# Mutating a nanobody against an Immunity protein 30 domain

The target is an Immunity protein 30 domain-containing protein from unclassified Oscillospiraceae, possibly just one domain of it.

Target sequence: MSLLWMEHEPEFLHLVDTAFDHCQKEQTSYFDALPKHVQRIIYRDTRYNIDFLYTAYVLNDDKIMKDYASWLLRLMKSVLKDNLPEKTEDYVFRHFEHIRQAISEVIPAEKQAALFALIDCAQAGIREGDAVFPYRKRSVFAL

The site is mostly helical, running from P10 to K25 and from K36 to R47, with loop residues H8 and T28 alongside. The binder is a 113-residue nanobody, numbered sequentially rather than by an antibody scheme.

Starting nanobody: DVQLQASGGGSVQAGGSLRLSCVASQNINDFQSMGWYRQVPGSQRERVALIYSYYPVYAGSVEGRFTISRDNAKNSIYLQMNNLKPEDSAVYYCRARIYTQYWGQGTQVTVSS

The predicted pose of the binder on its target:
């Protein structure tokens, strides 16, 4: 198993598409009215979230997912500031709920429990705030 | 900008077959995925079938009855729909994705009992 395998496999792309579809379904007319470059950024971010999820799964290292989610929250607070109608924490937390729902629909049952536990780790990282643990981030790229 | 033209809809009796076609304005090898969604009035669009290069994925309600395929020479994908049921009646939209998604205009499928 490798990170390059995950990015090119139909299963990875199918999970990304499924999570993204859940993201947009509540506000289909609003979402489709967004500029294409904004839609691209949201899709890219969904891909990154799932890529890090699979990295943590492959490495059996939930700290990777927690550290990533904490970093993502800090980044989103910096980029979005007060531009959302809701708290950034709630937005990012809900994004991981859409990924959880997609996992339940697309991923074989034997893998789901481990992936759900990693989503819990990500969501714990979001609740705990800005704690960043760069530990293990380099080992992901050393595969 | 990507343009998609869907066709092949129509009316058929339950148990019948239809084949939908979707022609893209560019080489379909450029897309991460293509596929079909369907929508009845008052409901959200639902996934029917997707194809990722050579790998098809189906909604449970159509598995075993529908087959998605691609023809690179014609820049087209197809949806062969067999053993149609009244529940399959909908507007069928083709979709292509690079990063953003692109939709065709839709084609109506009506299955009478």
């Amino acid at each position: 198993m490798s990170l390059l395998w995950m990015e090119h496999e139909p299963e990875f792309l199918h999970l990304v598409d499924t999570a993204f579809d859940h993201c947009q379904k509540e506000q289909t007319s609003y979402f489709d009215a967004l500029p294409k470059h904004v839609q691209r950024i949201i899709y890219r971010d969904t891909r990154y979230n799932i890529d890090f999820l699979y990295t943590a799964y492959v490495l059996n290292d939930d700290k990777i997912m927690k550290d990533y989610a904490s970093w993502l929250l800090r980044l989103m607070k910096s980029v979005l500031k007060d531009n959302l109608p809701e708290k950034t924490e709630d937005y990012v937390f809900r994004h991981f709920e859409h990924i959880r729902q997609a996992i339940s629909e697309v991923i074989p049952a034997e893998k789901q429990a481990a992936l759900f536990a990693l989503i819990d780790c990500a969501q714990a990282g979001i609740r705990e705030g800005d704690a960043v643990f760069p530990y293990r981030k380099r080992s992901v790229f050393a595969l | 900008d990507v343009q998609l033209q869907a066709s092949g809809g129509g009316s058929v009796q339950a148990g019948g077959s239809l084949r939908l076609s979707c022609v893209a304005s560019q080489n379909i090898n450029d897309f991460q995925s293509m596929g079909w969604y369907r929508q009845v009035p008052g409901s959200q669009r639902e996934r029917v079938a997707l194809i990722y290069s050579y790998y098809p994925v189906y909604a449970g309600s159509v598995e075993g009855r529908f087959t998605i395929s691609r023809d690179n020479a014609k820049n087209s994908i197809y949806l062969q729909m067999n053993n149609l049921k009244p529940e399959d009646s909908a507007v069928y939209y083709c979709r292509a994705r690079i990063y953003t998604q692109y939709w065709g205009q839709g084609t109506q499928v009506t299955v009478s009992s």

Every structure and binding outcome here is computed, and none is measured. Mutations always refer to the nanobody, and each mutant is built on and compared with the best design so far.

## Q32R and I98G

These mutations change CDR1 and CDR3. The starting design has no reliable pose, so neither old residue has known contacts. The mutant's affinity is estimated to be lower. It cannot be placed reliably either, leaving the drop unexplained, and the starting design stays.

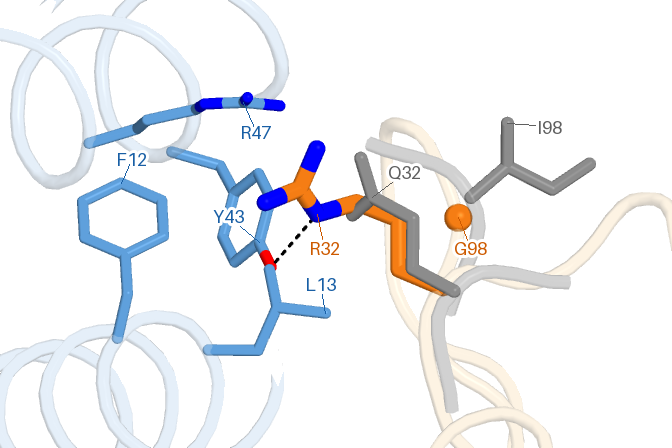
Q32R and I98G with target L13, Y43 and R47; old side chains are gray, new ones orange and target residues blue. Throughout, dashed lines are the polar contacts of just the one model drawn; the text goes by what most predictions agree on, which may be fewer bonds.

## Y55K and Y99R

Two tyrosines, in CDR2 and CDR3 and again without known contacts, become positively charged. The model says this greatly strengthens the interface, and both mutations carry forward.

A credible pose emerges. K55 rests against target P10 and forms a salt bridge with E11, which may help anchor it. R99 lies against target R40 despite their like charges. The two contributions cannot be separated.

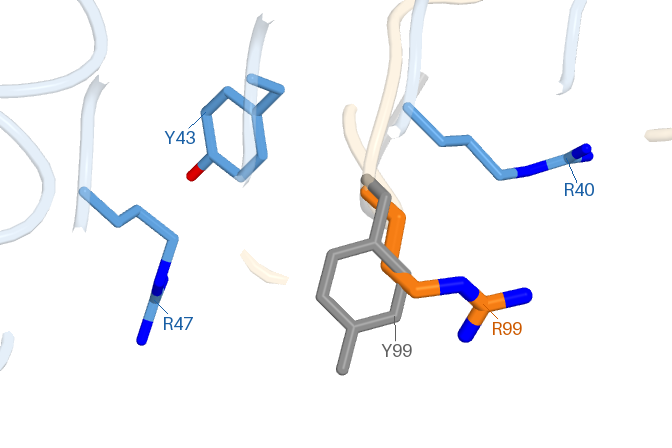
Y99R with target R40, Y43 and R47.

## R95K and R97S

Both CDR3 arginines form salt bridges with target D17 and D21, and R97 also contacts F20 and Y43. Predicted binding is sharply diminished, so the pair is dropped.

The pose becomes uncertain. Serine has neither arginine's charge nor its reach, while lysine keeps the charge but offers fewer hydrogen bonds. Either could matter.

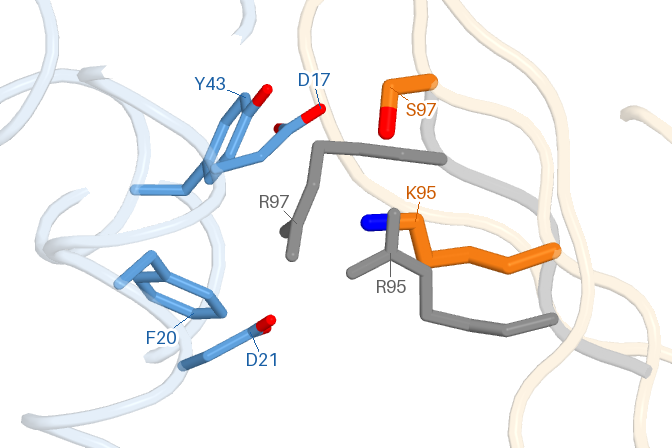
R95K and R97S with target D17, F20, D21 and Y43.

## Y52M and R95Y

Y52, in CDR2, lies across target P10, L13, H14 and D17 and hydrogen-bonds to D17. R95 pairs with the target's two aspartates. Estimated affinity falls far below that of the best design so far, which stays.

No dependable pose remains, plausibly because methionine lacks the ring and hydroxyl, and tyrosine lacks the charge.

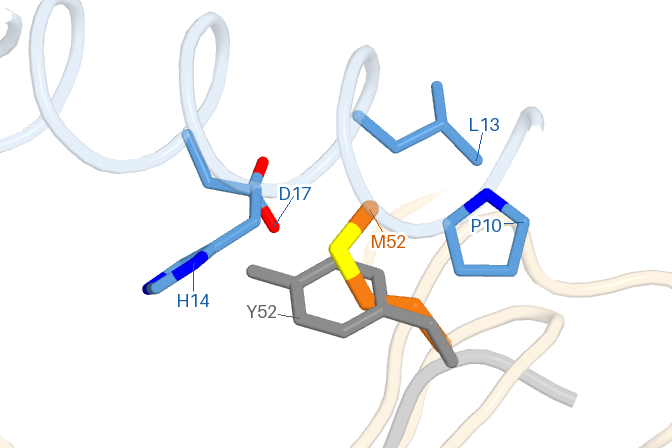
Y52M, overlaid on the earlier pose, with target P10, L13, H14 and D17.

## Q32H and R99Y

Q32 leans on target Y43, and R99 on target R40. The model says these mutations weaken the interface severely, and they are discarded.

The mutant has no convincing pose. The contacts don't explain why, since removing a like-charge pairing would seem helpful.

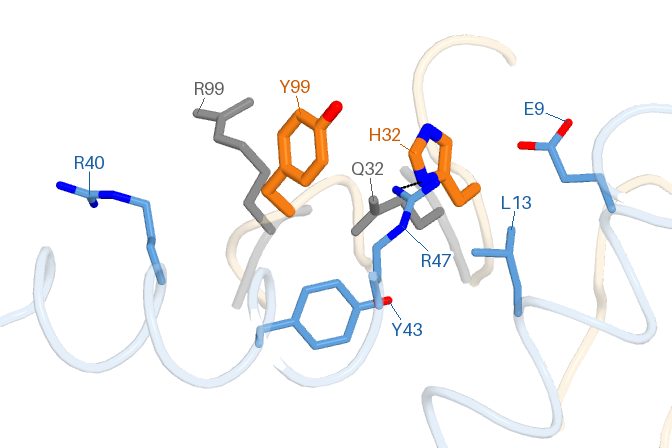
Q32H and R99Y with target L13, R40, Y43 and R47.

## R95Q and R97L

Here both arginines that bridge to target D17 and D21 become neutral. Computed binding is greatly reduced, and the arginines stay.

The model cannot settle on a pose. Glutamine can hydrogen-bond and leucine can pack, but neither offsets the aspartates' charge, which is the likely problem.

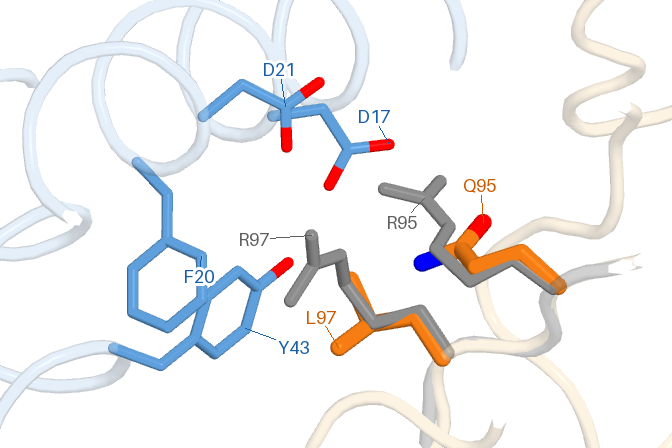
R95Q and R97L, overlaid on the earlier pose, with target D17, F20, D21 and Y43.

## L50A and Y52Q

In CDR2, L50 only grazes target D17, while Y52 covers the patch from P10 to D17. Affinity is estimated to be much lower, and neither change is kept.

The pose is again unresolved. Losing tyrosine's broad face is the likelier cause, given how little L50 touches.

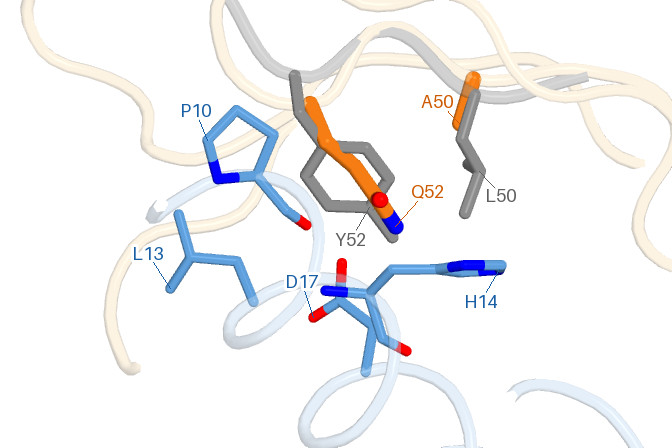
L50A and Y52Q, overlaid on the earlier pose, with target P10, L13, H14 and D17.

## K55D and R95K

K55 pairs with target E11, and R95 with target D17 and D21. The model predicts a far weaker interface, so the mutant is set aside.

It has no trustworthy pose. Aspartate would probably repel target E11, though R95K may share the blame.

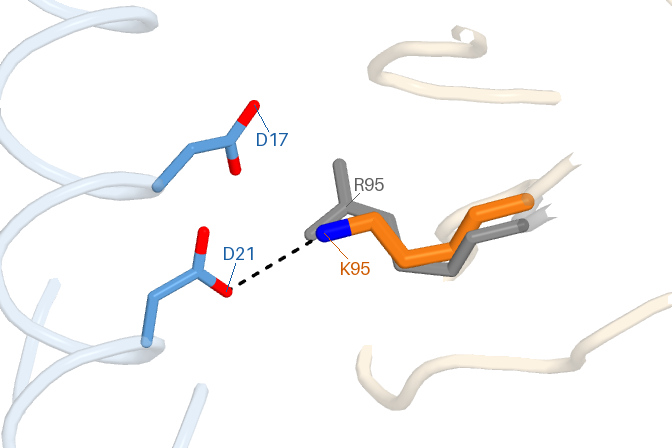
R95K with target D17 and D21.

## Y52H and R99Y

Here histidine replaces the tyrosine spanning target P10 to D17, and tyrosine replaces the arginine beside target R40. Predicted binding drops steeply, and both are rejected.

No clear pose is found. Histidine's smaller ring may not cover the patch and still reach target D17, but its effect is not isolated.

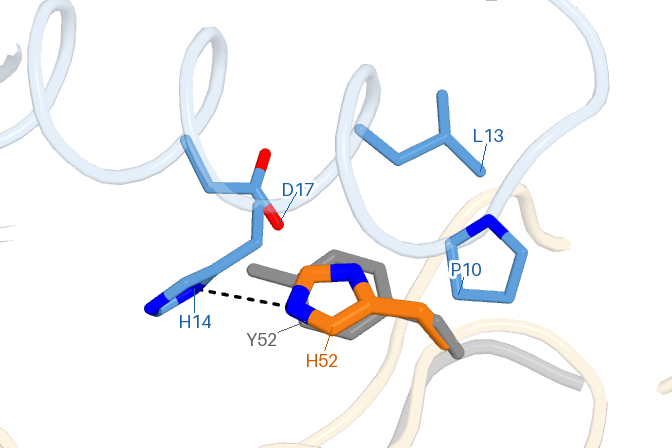
Y52H with target P10, L13, H14 and D17.

## L50G and R99H

L50 brushes target D17, and R99 sits against target R40. This mutant's estimated affinity is higher, making it the best design so far.

G50 has no stable target contact. H99 still meets target R40, and being mostly neutral, it may ease the repulsion. The interface also shifts: framework Q44 now contacts target K25, while R97 loses its salt bridge to target D21 and the nanobody's Y102 loses a hydrogen bond to target R40. Neither mutation can claim the gain alone.

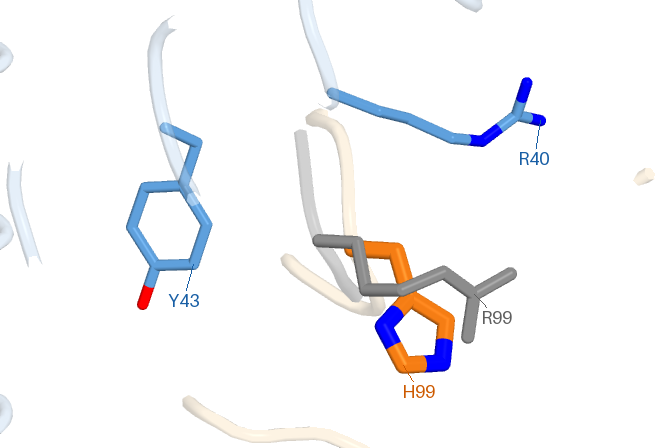
R99H with target R40 and Y43.

## Y52K and T100Q

Y52 still spans target P10 to D17. T100, in CDR3, hydrogen-bonds to target Q39 and touches R40. The model says the interface is much weaker, so neither mutation survives.

The pose is lost. Lysine could in principle pair with target D17, but a flexible chain is probably a poor substitute for a flat ring.

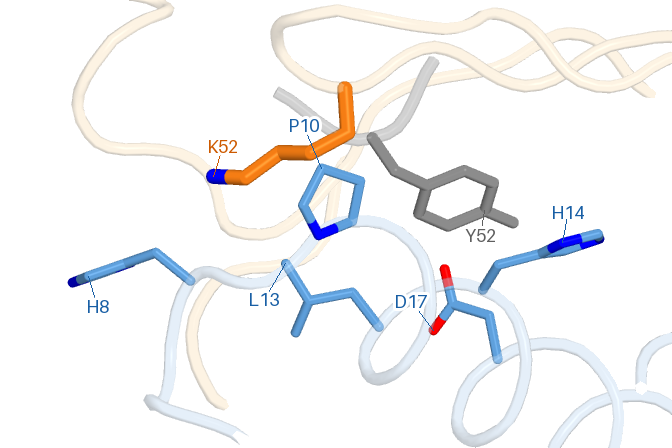
Y52K, overlaid on the earlier pose, with target P10, L13, H14 and D17.

## Y52S and H99R

Here serine replaces the tyrosine over target P10 to D17, and arginine replaces the histidine against target R40. Computed binding is heavily diminished, and the pair is abandoned.

The mutant cannot be placed with confidence. Arginine at 99 supported a pose earlier, so suspicion falls on serine, which keeps a hydroxyl but little packing surface.

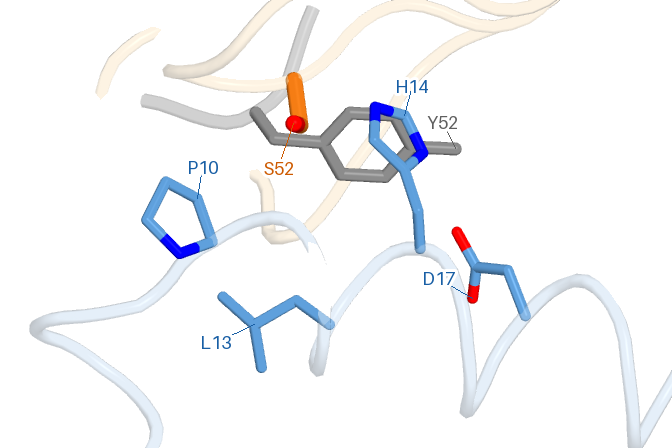
Y52S with target P10, L13, H14 and D17.

## Q32H and T100D

Q32 now only skims target L13, Y43 and R47, while T100 contacts target Q39 and R40. Affinity is estimated to rise, and both mutations carry forward.

H32 nestles against target L13 and Y43 and hydrogen-bonds to Y43. D100 forms a salt bridge with target R40. Together these seem to outweigh two losses: R97's salt bridge to target D17 and Q101's backbone hydrogen bond to target K36. Q32H fared poorly alongside R99Y, so context appears to matter.

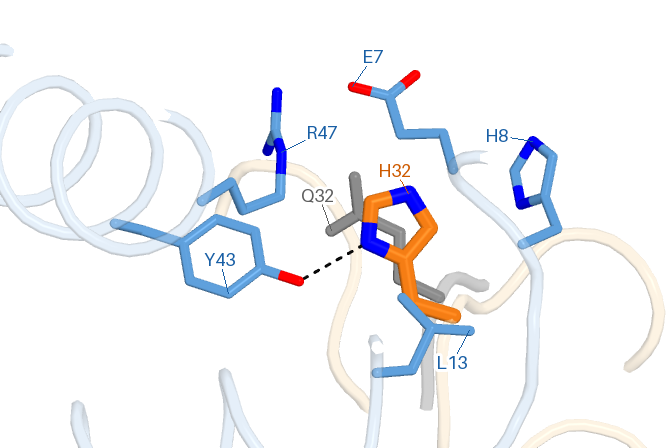
Q32H with target L13, Y43 and R47.

## S33T and R97H

S33, in CDR1, hydrogen-bonds to target D17, and R97 lies against target F20 and Y43. The model says the interface weakens greatly, and the mutant is dropped.

H97 hydrogen-bonds to target D17 and Y43, but T33 makes only glancing contact. H32 loses its hold on target Y43, and K55 its salt bridge to target E11. The new bonds apparently cannot repay that wider disruption.

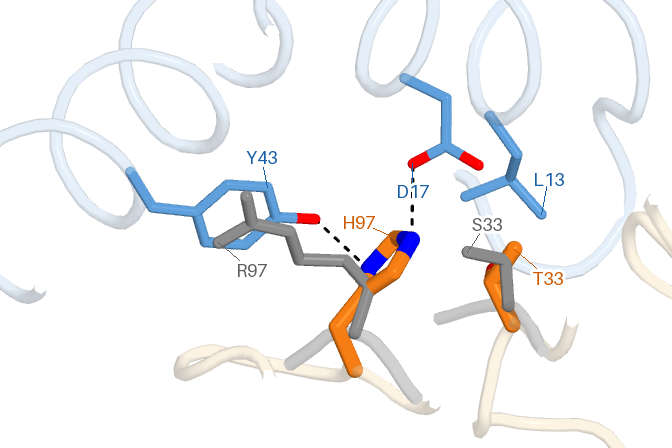
S33T and R97H with target L13, D17 and Y43, the old binder overlaid on the new pose.

## I98Y and H99Y

At this point I98 only brushes target Y43, and H99 only brushes target R40, Y43 and R47. Predicted binding is about the same, so the best design so far stays.

Y98 remains peripheral, while Y99 packs against target R40, Y43, R44 and R47. R97 regains its salt bridge to target D17, but S33 loses its hydrogen bond there. Gains and losses may cancel.

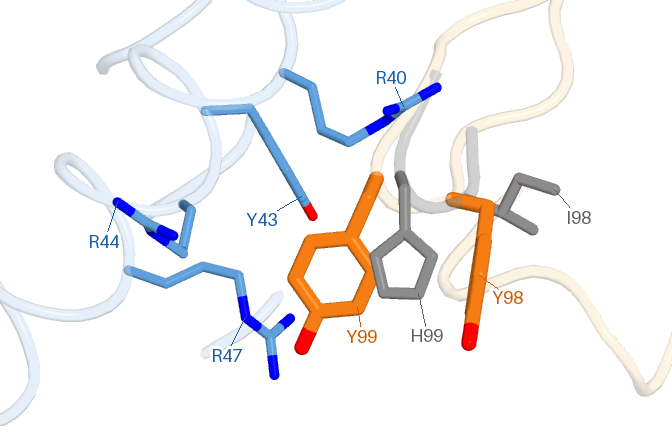
I98Y and H99Y with target R40, Y43, R44 and R47.

## The final design

The best design overall carries Q32H, L50G, Y55K, Y99H and T100D. It has a confidently modelled interface and is predicted to bind far better than the start.

Final nanobody: DVQLQASGGGSVQAGGSLRLSCVASQNINDFHSMGWYRQVPGSQRERVAGIYSYKPVYAGSVEGRFTISRDNAKNSIYLQMNNLKPEDSAVYYCRARIHDQYWGQGTQVTVSS

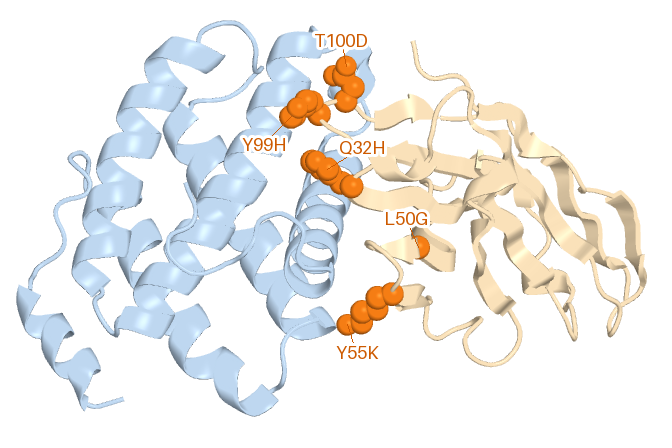
The final complex, with the target pale blue, the nanobody pale orange and mutated side chains as orange spheres.

## What this target wants

The predictions favor positive and hydrogen-bonding side chains around the target's acids. Nanobody K55 pairs with target E11, R95 with D17, and framework R47 with D21. Nanobody S33 and Y37 add hydrogen bonds to target D17 and D21, respectively. Opposite target R40, they favor an acid at position 100.

They also favor broad packing: tyrosine at 52 over target P10, L13 and H14, histidine at 32 against target L13 and Y43, and arginine at 97 along target F20 and Y43. Positions 50, 98 and 99 look more tolerant, depending on context.

Avoid replacing nanobody Y52, R95 or R97, or putting an acid opposite target E11. Every such mutant is predicted to bind far worse, although each carries two mutations, so no single one is shown to be the cause.